The target is the outer membrane lipoprotein Omp10 homolog from Pseudomonadota.

Target sequence: MKPFAILTLLATAAALASCQSQPRELRPMSSAPQATGVEGSWVDPNGIVSTFAGGTFSTRTTDTNQLLASGNYVNVSPTLVEINMTSLVRNTQSKVNCALATPAQLNCTTDSGAQFSLARRG

Starting binder sequence: SRAERIIEELKREGELTDRGARILRMFIRNYLAGKASRRFFRNVPRKIFGPDISELIELIEREKRALQQ

Computed backbone of the complex, before any changes:
């Protein structure tokens, strides 16, 4: 009777169980909501209210609630909007660029170069 | 009146719409009636209508002062 030797020794579990979970991270984009925070109402020091809502822009008097101008706006950057508006009192069209100097202050320049500032209402 | 002639000239020149003229007349009436402050009348209409109405604003301010003497 011959002896036999069995050499068995390789249990290599090649488990490439790499859970590759690289979900696309929620990175804050440069257009974060705070930086697009022109929405709402803004006043000048003398009681003209301007409203930005859903791409629509309007201005009114606070004392008589008269619509003075309307138009649209787009975000050029998180802190800069371009407004295209029509004056209903002069029947003129103009382009205005407004920058958020702070969350509560807009600094605006018309296409004629006139400059003005608005404060957030509330 | 001179104020009304200025308004009609602005309309004729196309610088003022019918809506604009109605609103401007309302600002004048409210100021003369004491319903709006001098600071409001001096500043807000100029912002809305631009510099072309400065003569009109100054005229109305002079007229109110004369009425109060």
């Amino acid at each position: 009777m011959k002896p036999f030797a069995i050499l068995t020794l390789l249990a290599t579990a090649a488990a490439l169980a790499s859970c590759q979970s690289q979900p696309r991270e929620l990175r804050p984009m440069s257009s974060a909501p705070q930086a697009t925070g022109v929405e709402g109402s803004w006043v000048d020091p003398n009681g003209i209210v301007s409203t930005f809502a859903g791409g629509t822009f309007s201005t009114r008097t606070t004392d008589t609630n008269q619509l003075l101008a309307s138009g649209n706006y787009v975000n050029v950057s998180p802190t800069l909007v371009e407004i295209n508006m029509t004056s209903l009192v002069r029947n003129t069209q103009s382009k205005v660029n407004c920058a958020l100097a702070t969350p509560a202050q807009l600094n605006c320049t018309t296409d004629s170069g006139a400059q003005f500032s608005l404060a957030r209402r509330g | 009146s001179r104020a009304e002639r200025i308004i009609e000239e602005l309309k004729r020149e196309g610088e003022l719409t019918d809506r604009g003229a109605r609103i401007l007349r309302m600002f004048i009436r409210n100021y003369l009636a004491g319903k709006a402050s001098r600071r409001f009348f001096r500043n807000v209409p100029r912002k809305i209508f631009g510099p072309d109405i400065s003569e009109l604003i100054e005229l109305i301010e002079r007229e109110k002062r004369a009425l109060q003497q």

All structures and binding outcomes here are predicted from models of the target–binder complex, not measured.

What happens with proline in place of Phe40, in the binder's third helix?

Prediction: The mutation is predicted to be deleterious. Phe40 only grazes the target's Asn46 and Asp63, yet with proline the complex cannot be modeled reliably. Proline lacks a backbone NH and may distort the helix. The starting design remains the current lead.

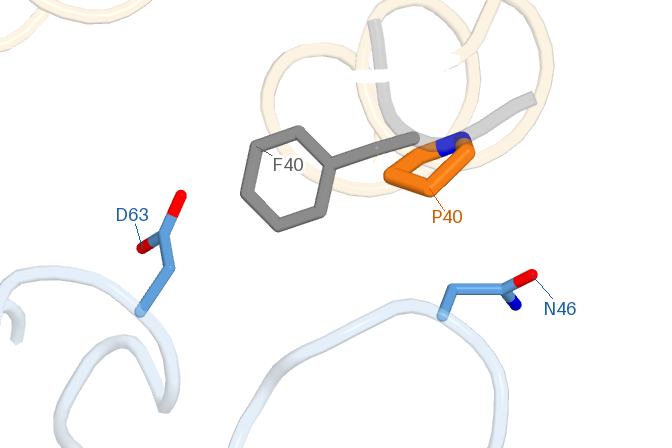
Proline in place of binder Phe40 near target Asn46 and Asp63, with the old side chain gray, the new one orange and target residues blue. Each close-up shows one of several predicted models, with close polar atoms joined by dashes; the text counts only contacts that most of the models share.

What does leucine in place of Val44 do in the same helix?

Prediction: This variant is predicted to be beneficial and becomes the current lead. Both side chains rest against the target's Asn46 and Ile48, and the binder's Lys47 now meets that isoleucine too. Leucine's longer reach and preference for helices may improve the fit.

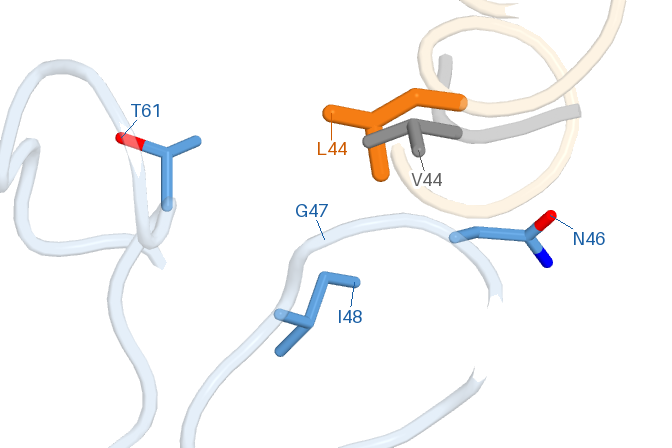
Leucine in place of binder Val44, with target Asn46, Gly47, Ile48 and Thr61.

How does the binder fare with serine in place of Met26 and histidine in place of Asn43?

Prediction: The pair is predicted to be deleterious and is dropped. Met26, in the second helix, lies against the target's Thr64 and Gln66, while Asn43, in the third, brushes the target's Asn46. The variant has no dependable binding pose. Serine may be too small to replace methionine, but the mutations cannot be judged separately.

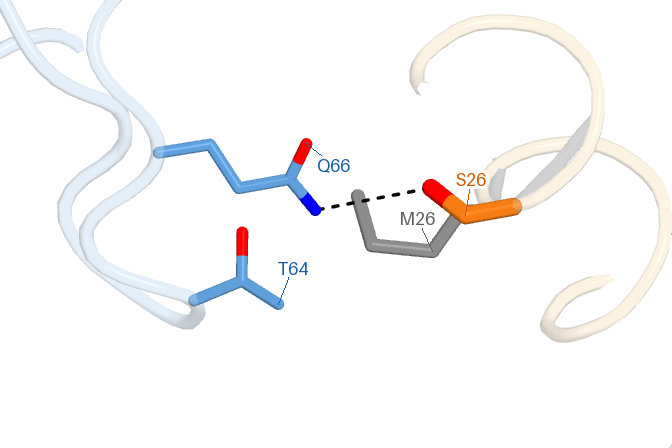
Serine in place of binder Met26, with target Thr64 and Gln66.

What about alanine in place of Pro45, in the third helix?

Prediction: A beneficial effect is predicted, and alanine is kept. Neither residue touches the target consistently, but the binder's Ile48 gains contact with the target's Val89. Removing proline probably allows a more regular helix, which could settle its neighbors against the target.

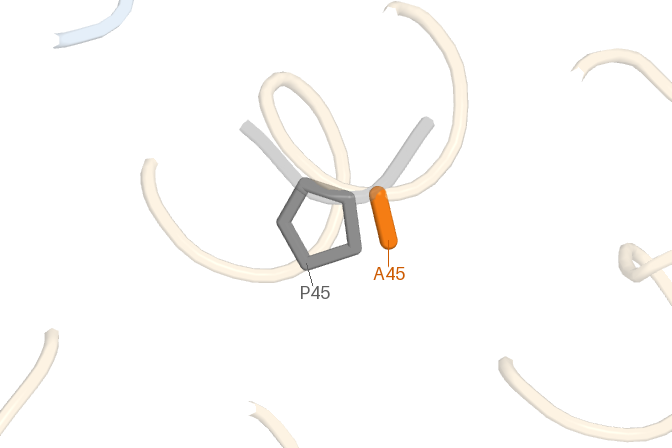
Alanine in place of binder Pro45, with no target residue near enough to draw.

What follows from isoleucine in place of Leu44?

Prediction: The swap is predicted to be deleterious, so leucine stays. Both isomers contact the target's Asn46 and Ile48, leaving the difference unexplained by contacts. Isoleucine branches next to the backbone, as valine does, which may suit this helical position less well.

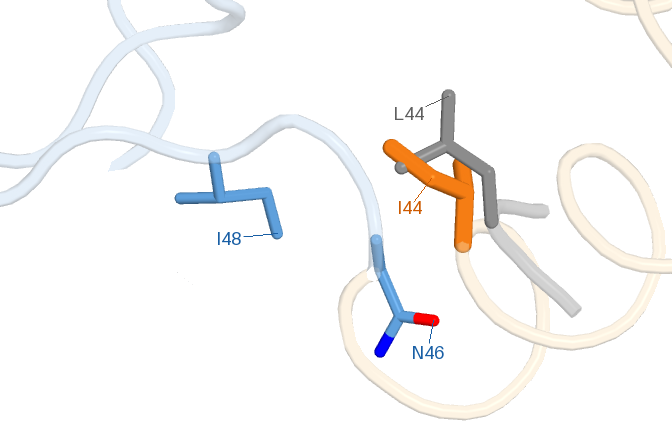
Isoleucine in place of binder Leu44, with target Asn46 and Ile48.

And isoleucine in place of Leu44 together with glutamate in place of Phe49?

Prediction: This combination is predicted to be strongly deleterious and is discarded. In the current lead, Leu44 meets the target's Asn46 and Ile48, while Phe49, also in the third helix, covers the target's Val89 and makes a backbone hydrogen bond with its Arg90. The variant cannot be placed with confidence. Isoleucine alone costs less, so glutamate likely adds harm by putting a charge against nonpolar valine.

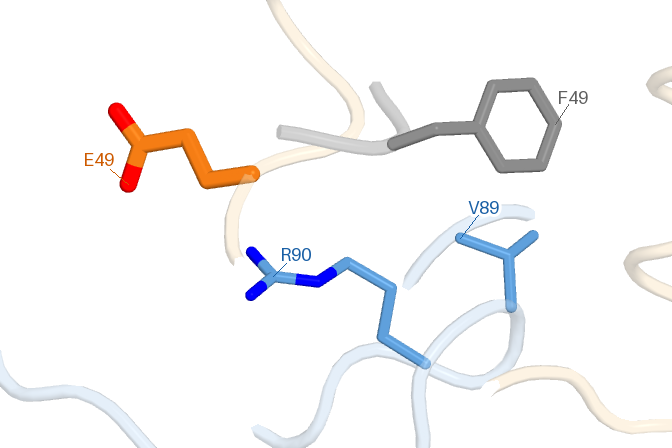
Glutamate in place of binder Phe49, laid onto the earlier design's pose, with target Val89 and Arg90.

What is the effect of phenylalanine in place of Thr17, in the loop before the second helix?

Prediction: The predicted effect is strongly deleterious, and threonine is retained. Thr17 hydrogen bonds to the backbone of the target's Leu88 and Val89, pairs its own backbone with Val89, and nestles against Val89, Arg90 and Asn91. With phenylalanine, no credible pose emerges. The ring has no hydroxyl to offer and is probably too bulky for this loop.

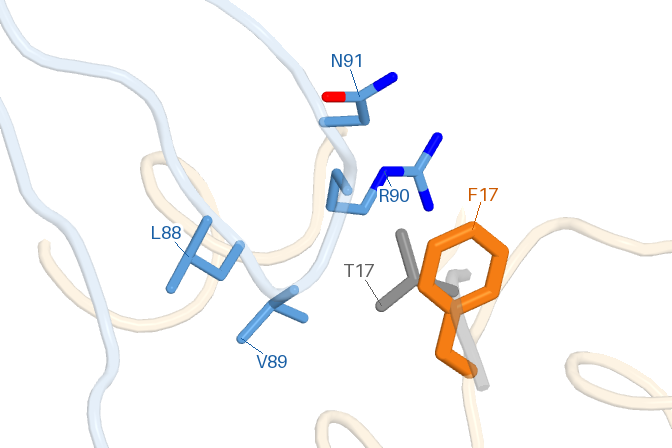
Phenylalanine in place of binder Thr17, with target Leu88, Val89, Arg90 and Asn91.

How does the second helix take leucine in place of Met26 and arginine in place of Asn30?

Prediction: Together they are predicted to be beneficial, and both enter the current lead. Leucine preserves methionine's contacts with the target's Thr64 and Gln66. Where Asn30 has no lasting contact, arginine forms a salt bridge with the target's Asp63 and leans on Thr64, although binder Phe49 loses its hydrogen bond to target Arg90. The new charge pairing may help, but this variant cannot apportion the credit.

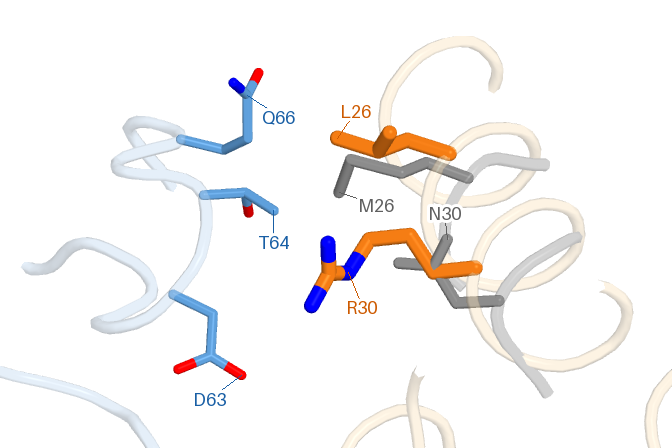
Leucine in place of binder Met26 and arginine in place of Asn30, with target Asp63, Thr64 and Gln66.

What comes of aspartate in place of Ser54, in the fourth helix?

Prediction: Aspartate is predicted to be beneficial and is carried forward. Neither residue makes steady contact with the target, and the salt bridge between binder Lys47 and target Asp44 disappears. The contacts do not account for the gain, which may arise within the binder's own fold.

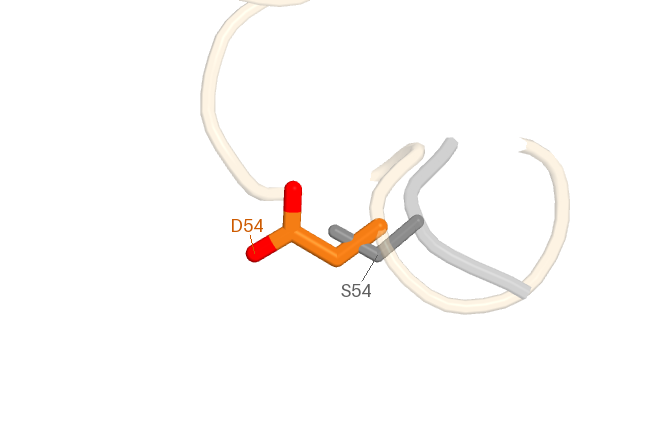
Aspartate in place of binder Ser54, with no target residue within drawing range.

What if asparagine returns in place of Arg30?

Prediction: The reversal is predicted to be deleterious, so arginine remains. In the current lead's model, Arg30 lies against the target's Thr64, which the shorter asparagine scarcely reaches. Binder Lys47 regains its salt bridge to target Asp44 without making up the difference. This suggests that arginine contributes in its own right.

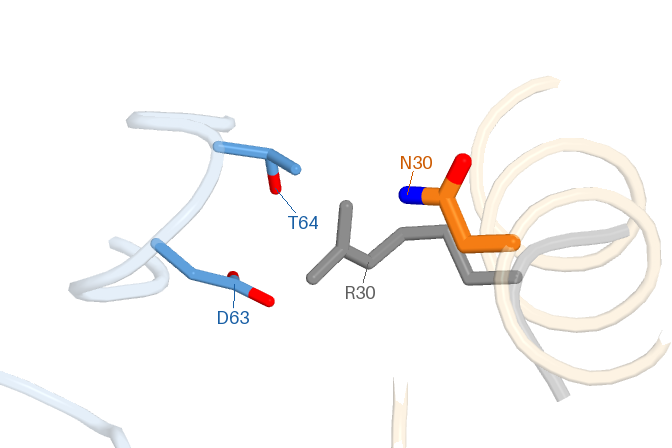
Asparagine in place of binder Arg30, with target Asp63 and Thr64.

How does valine in place of Leu44 fare at this stage?

Prediction: Valine is predicted to be deleterious, and the current lead stands. It still touches the target's Asn46 but loses leucine's contact with the target's Ile48, consistent with a side chain too short to cover that nonpolar surface well.

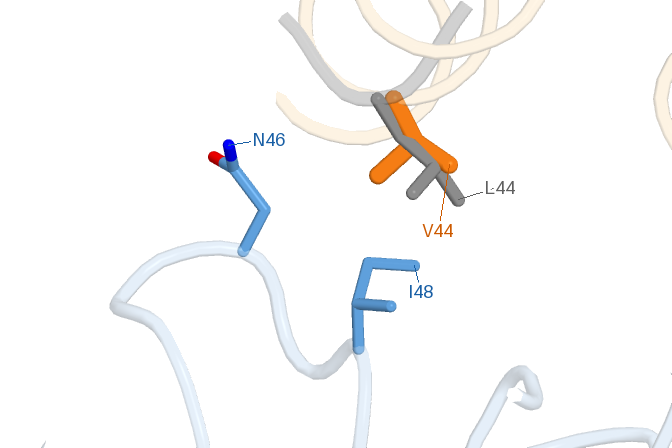
Valine in place of binder Leu44, with target Asn46 and Ile48.

What does phenylalanine in place of the binder's Ile48 do in the third helix?

Prediction: This mutation is predicted to be strongly deleterious and is not kept. Isoleucine sits against the target's Ile48, Leu68 and Val89, whereas phenylalanine keeps Ile48 and Leu68 but trades Val89 for Thr59. Although its nonpolar character suits the patch, the ring may crowd the interface.

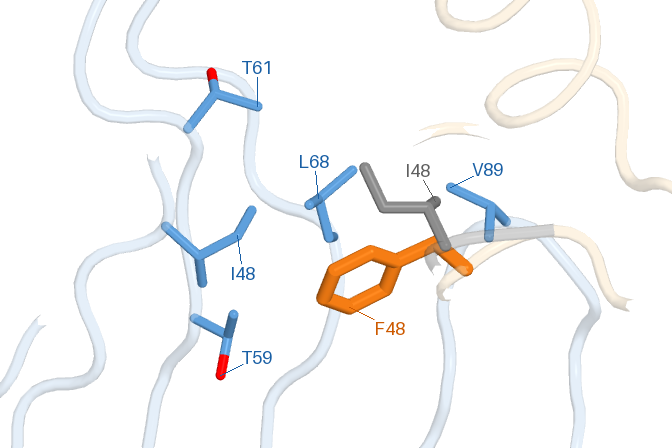
Phenylalanine in place of binder Ile48, with target Ile48, Thr59, Thr61, Leu68 and Val89.

What about isoleucine in place of Arg19, in the second helix, with tyrosine in place of Phe40?

Prediction: A strongly deleterious outcome is predicted, and neither mutation is adopted. Arg19 rests on the target's Leu88, which isoleucine only skims. Phe40 lightly touches the target's Asn46 and Gly47, while tyrosine hydrogen bonds to its Asp63. The bridge from binder Lys47 to target Asp44 also returns. Weaker packing on Leu88 may outweigh these polar gains, but either mutation could be responsible.

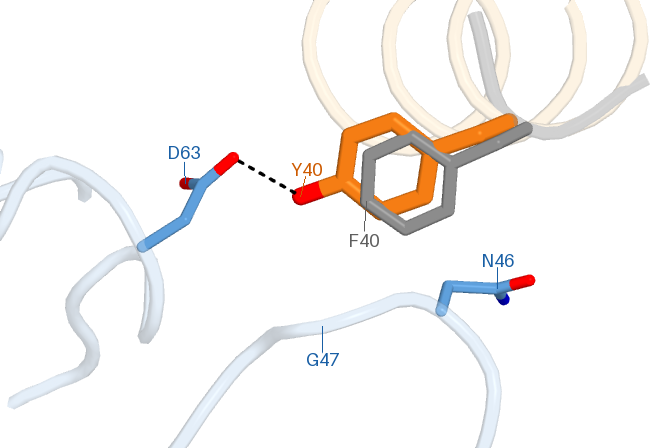
Tyrosine in place of binder Phe40, with target Asn46, Gly47 and Asp63.

What happens with alanine in place of the binder's Ile48?

Prediction: The variant is predicted to be beneficial and becomes the current lead. Alanine gives up the target's Ile48 and Val89, keeping only Leu68, while binder Leu44 gains contact with target Thr61. A small side chain may let the helix sit closer, which would also fit the result with phenylalanine.

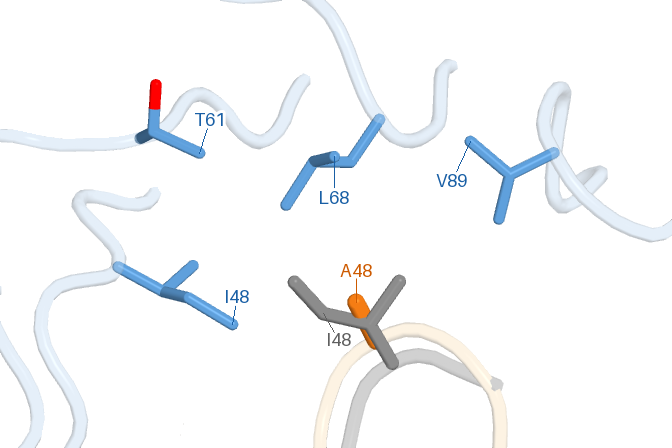
Alanine in place of binder Ile48, with target Ile48, Thr61, Leu68 and Val89.

What is the result of lysine in place of Arg19?

Prediction: Lysine is predicted to be neutral, and arginine stays. It maintains contact with the target's Leu88 and adds Leu67. Both side chains have a long nonpolar stem with a charged tip, so they can probably lie across leucine similarly.

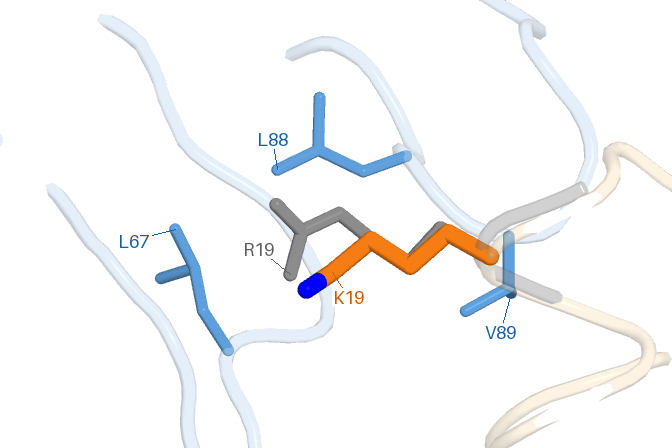
Lysine in place of binder Arg19, with target Leu67, Leu88 and Val89.

And valine in place of Ile23, in the second helix?

Prediction: The predicted effect is neutral, leaving the current lead unchanged. Isoleucine contacts the target's Gln66 and Leu68. Valine keeps Gln66 but exchanges Leu68 for Val89, which binder Arg19 now touches too. The new packing seems to offset what is lost.

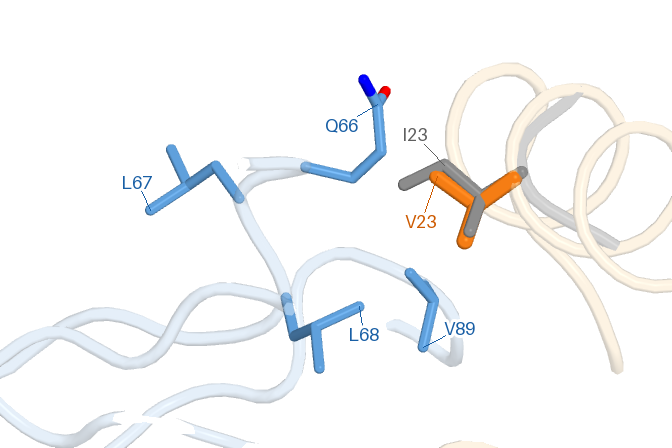
Valine in place of binder Ile23, with target Gln66, Leu67, Leu68 and Val89.

How does the binder respond to tyrosine in place of Leu26?

Prediction: Tyrosine is predicted to be strongly deleterious, so leucine is kept. The ring still meets the target's Thr64 but loses Gln66. Binder Arg30, Phe40 and Leu44 also lose their packing on target Thr64, Asp63 and Thr61, respectively, though binder Lys47 again pairs with target Asp44. Such widespread losses suggest that the ring pushes both helices out of position.

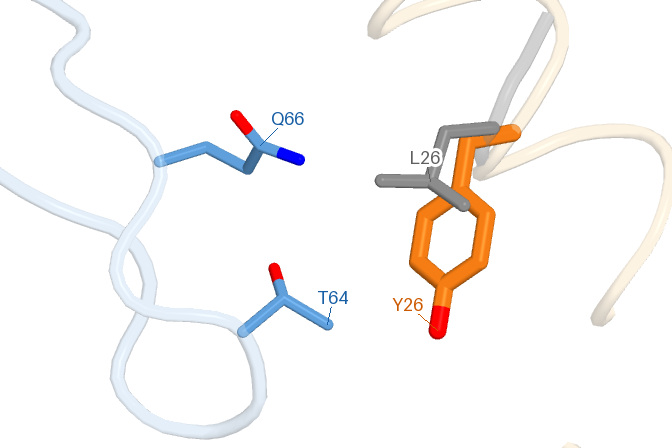
Tyrosine in place of binder Leu26, with target Thr64 and Gln66.

Which design comes out best overall?

Prediction: The design carrying Leu26, Arg30, Leu44, Ala45, Ala48 and Asp54 is predicted to bind far better than the starting design, with a confidently modeled interface.

Final binder sequence: SRAERIIEELKREGELTDRGARILRLFIRRYLAGKASRRFFRNLARKAFGPDIDELIELIEREKRALQQ

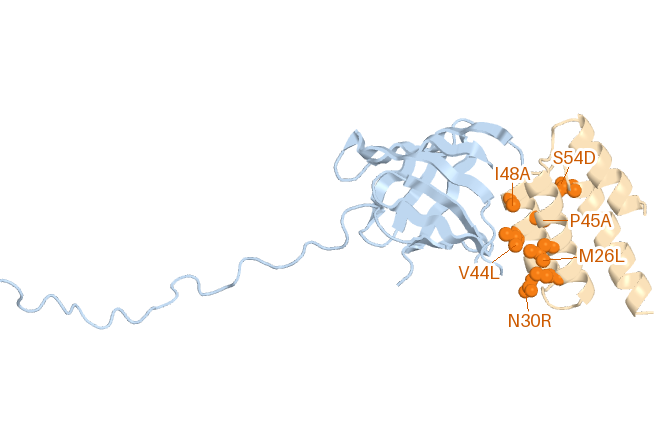
The final complex, with the target pale blue, the binder pale orange and side chains that differ from the start as orange spheres.

What does this target want from a binder?

The predictions favor a loop and two helices fitted closely to the target's strands and loops. In the binder's loop, small, polar Thr17 hydrogen bonds to the backbone of target Leu88 and Val89. The second helix is best served by arginine or lysine at 19 over target Leu88, isoleucine or valine at 23 beside target Gln66, and leucine at 26 against target Thr64 and Gln66. Arginine at 30 reaches target Asp63 and Thr64, and Phe27, never varied, covers target Thr61.

In the third helix, the predictions favor leucine at 44 over target Ile48 and Thr61, small alanine at 48 against target Leu68, and retaining Phe40 by target Gly47 and Asp63 and Phe49 on target Val89. Binder Lys47 packs against target Asn46 and Ile48, while its salt bridge to Asp44 appears dispensable. Away from the interface, alanine at 45 and aspartate at 54 are preferred.

The predictions argue against aromatic rings at binder positions 17, 26 and 48, proline at 40 or 45, valine or isoleucine at 44, and probably a negative charge at 49.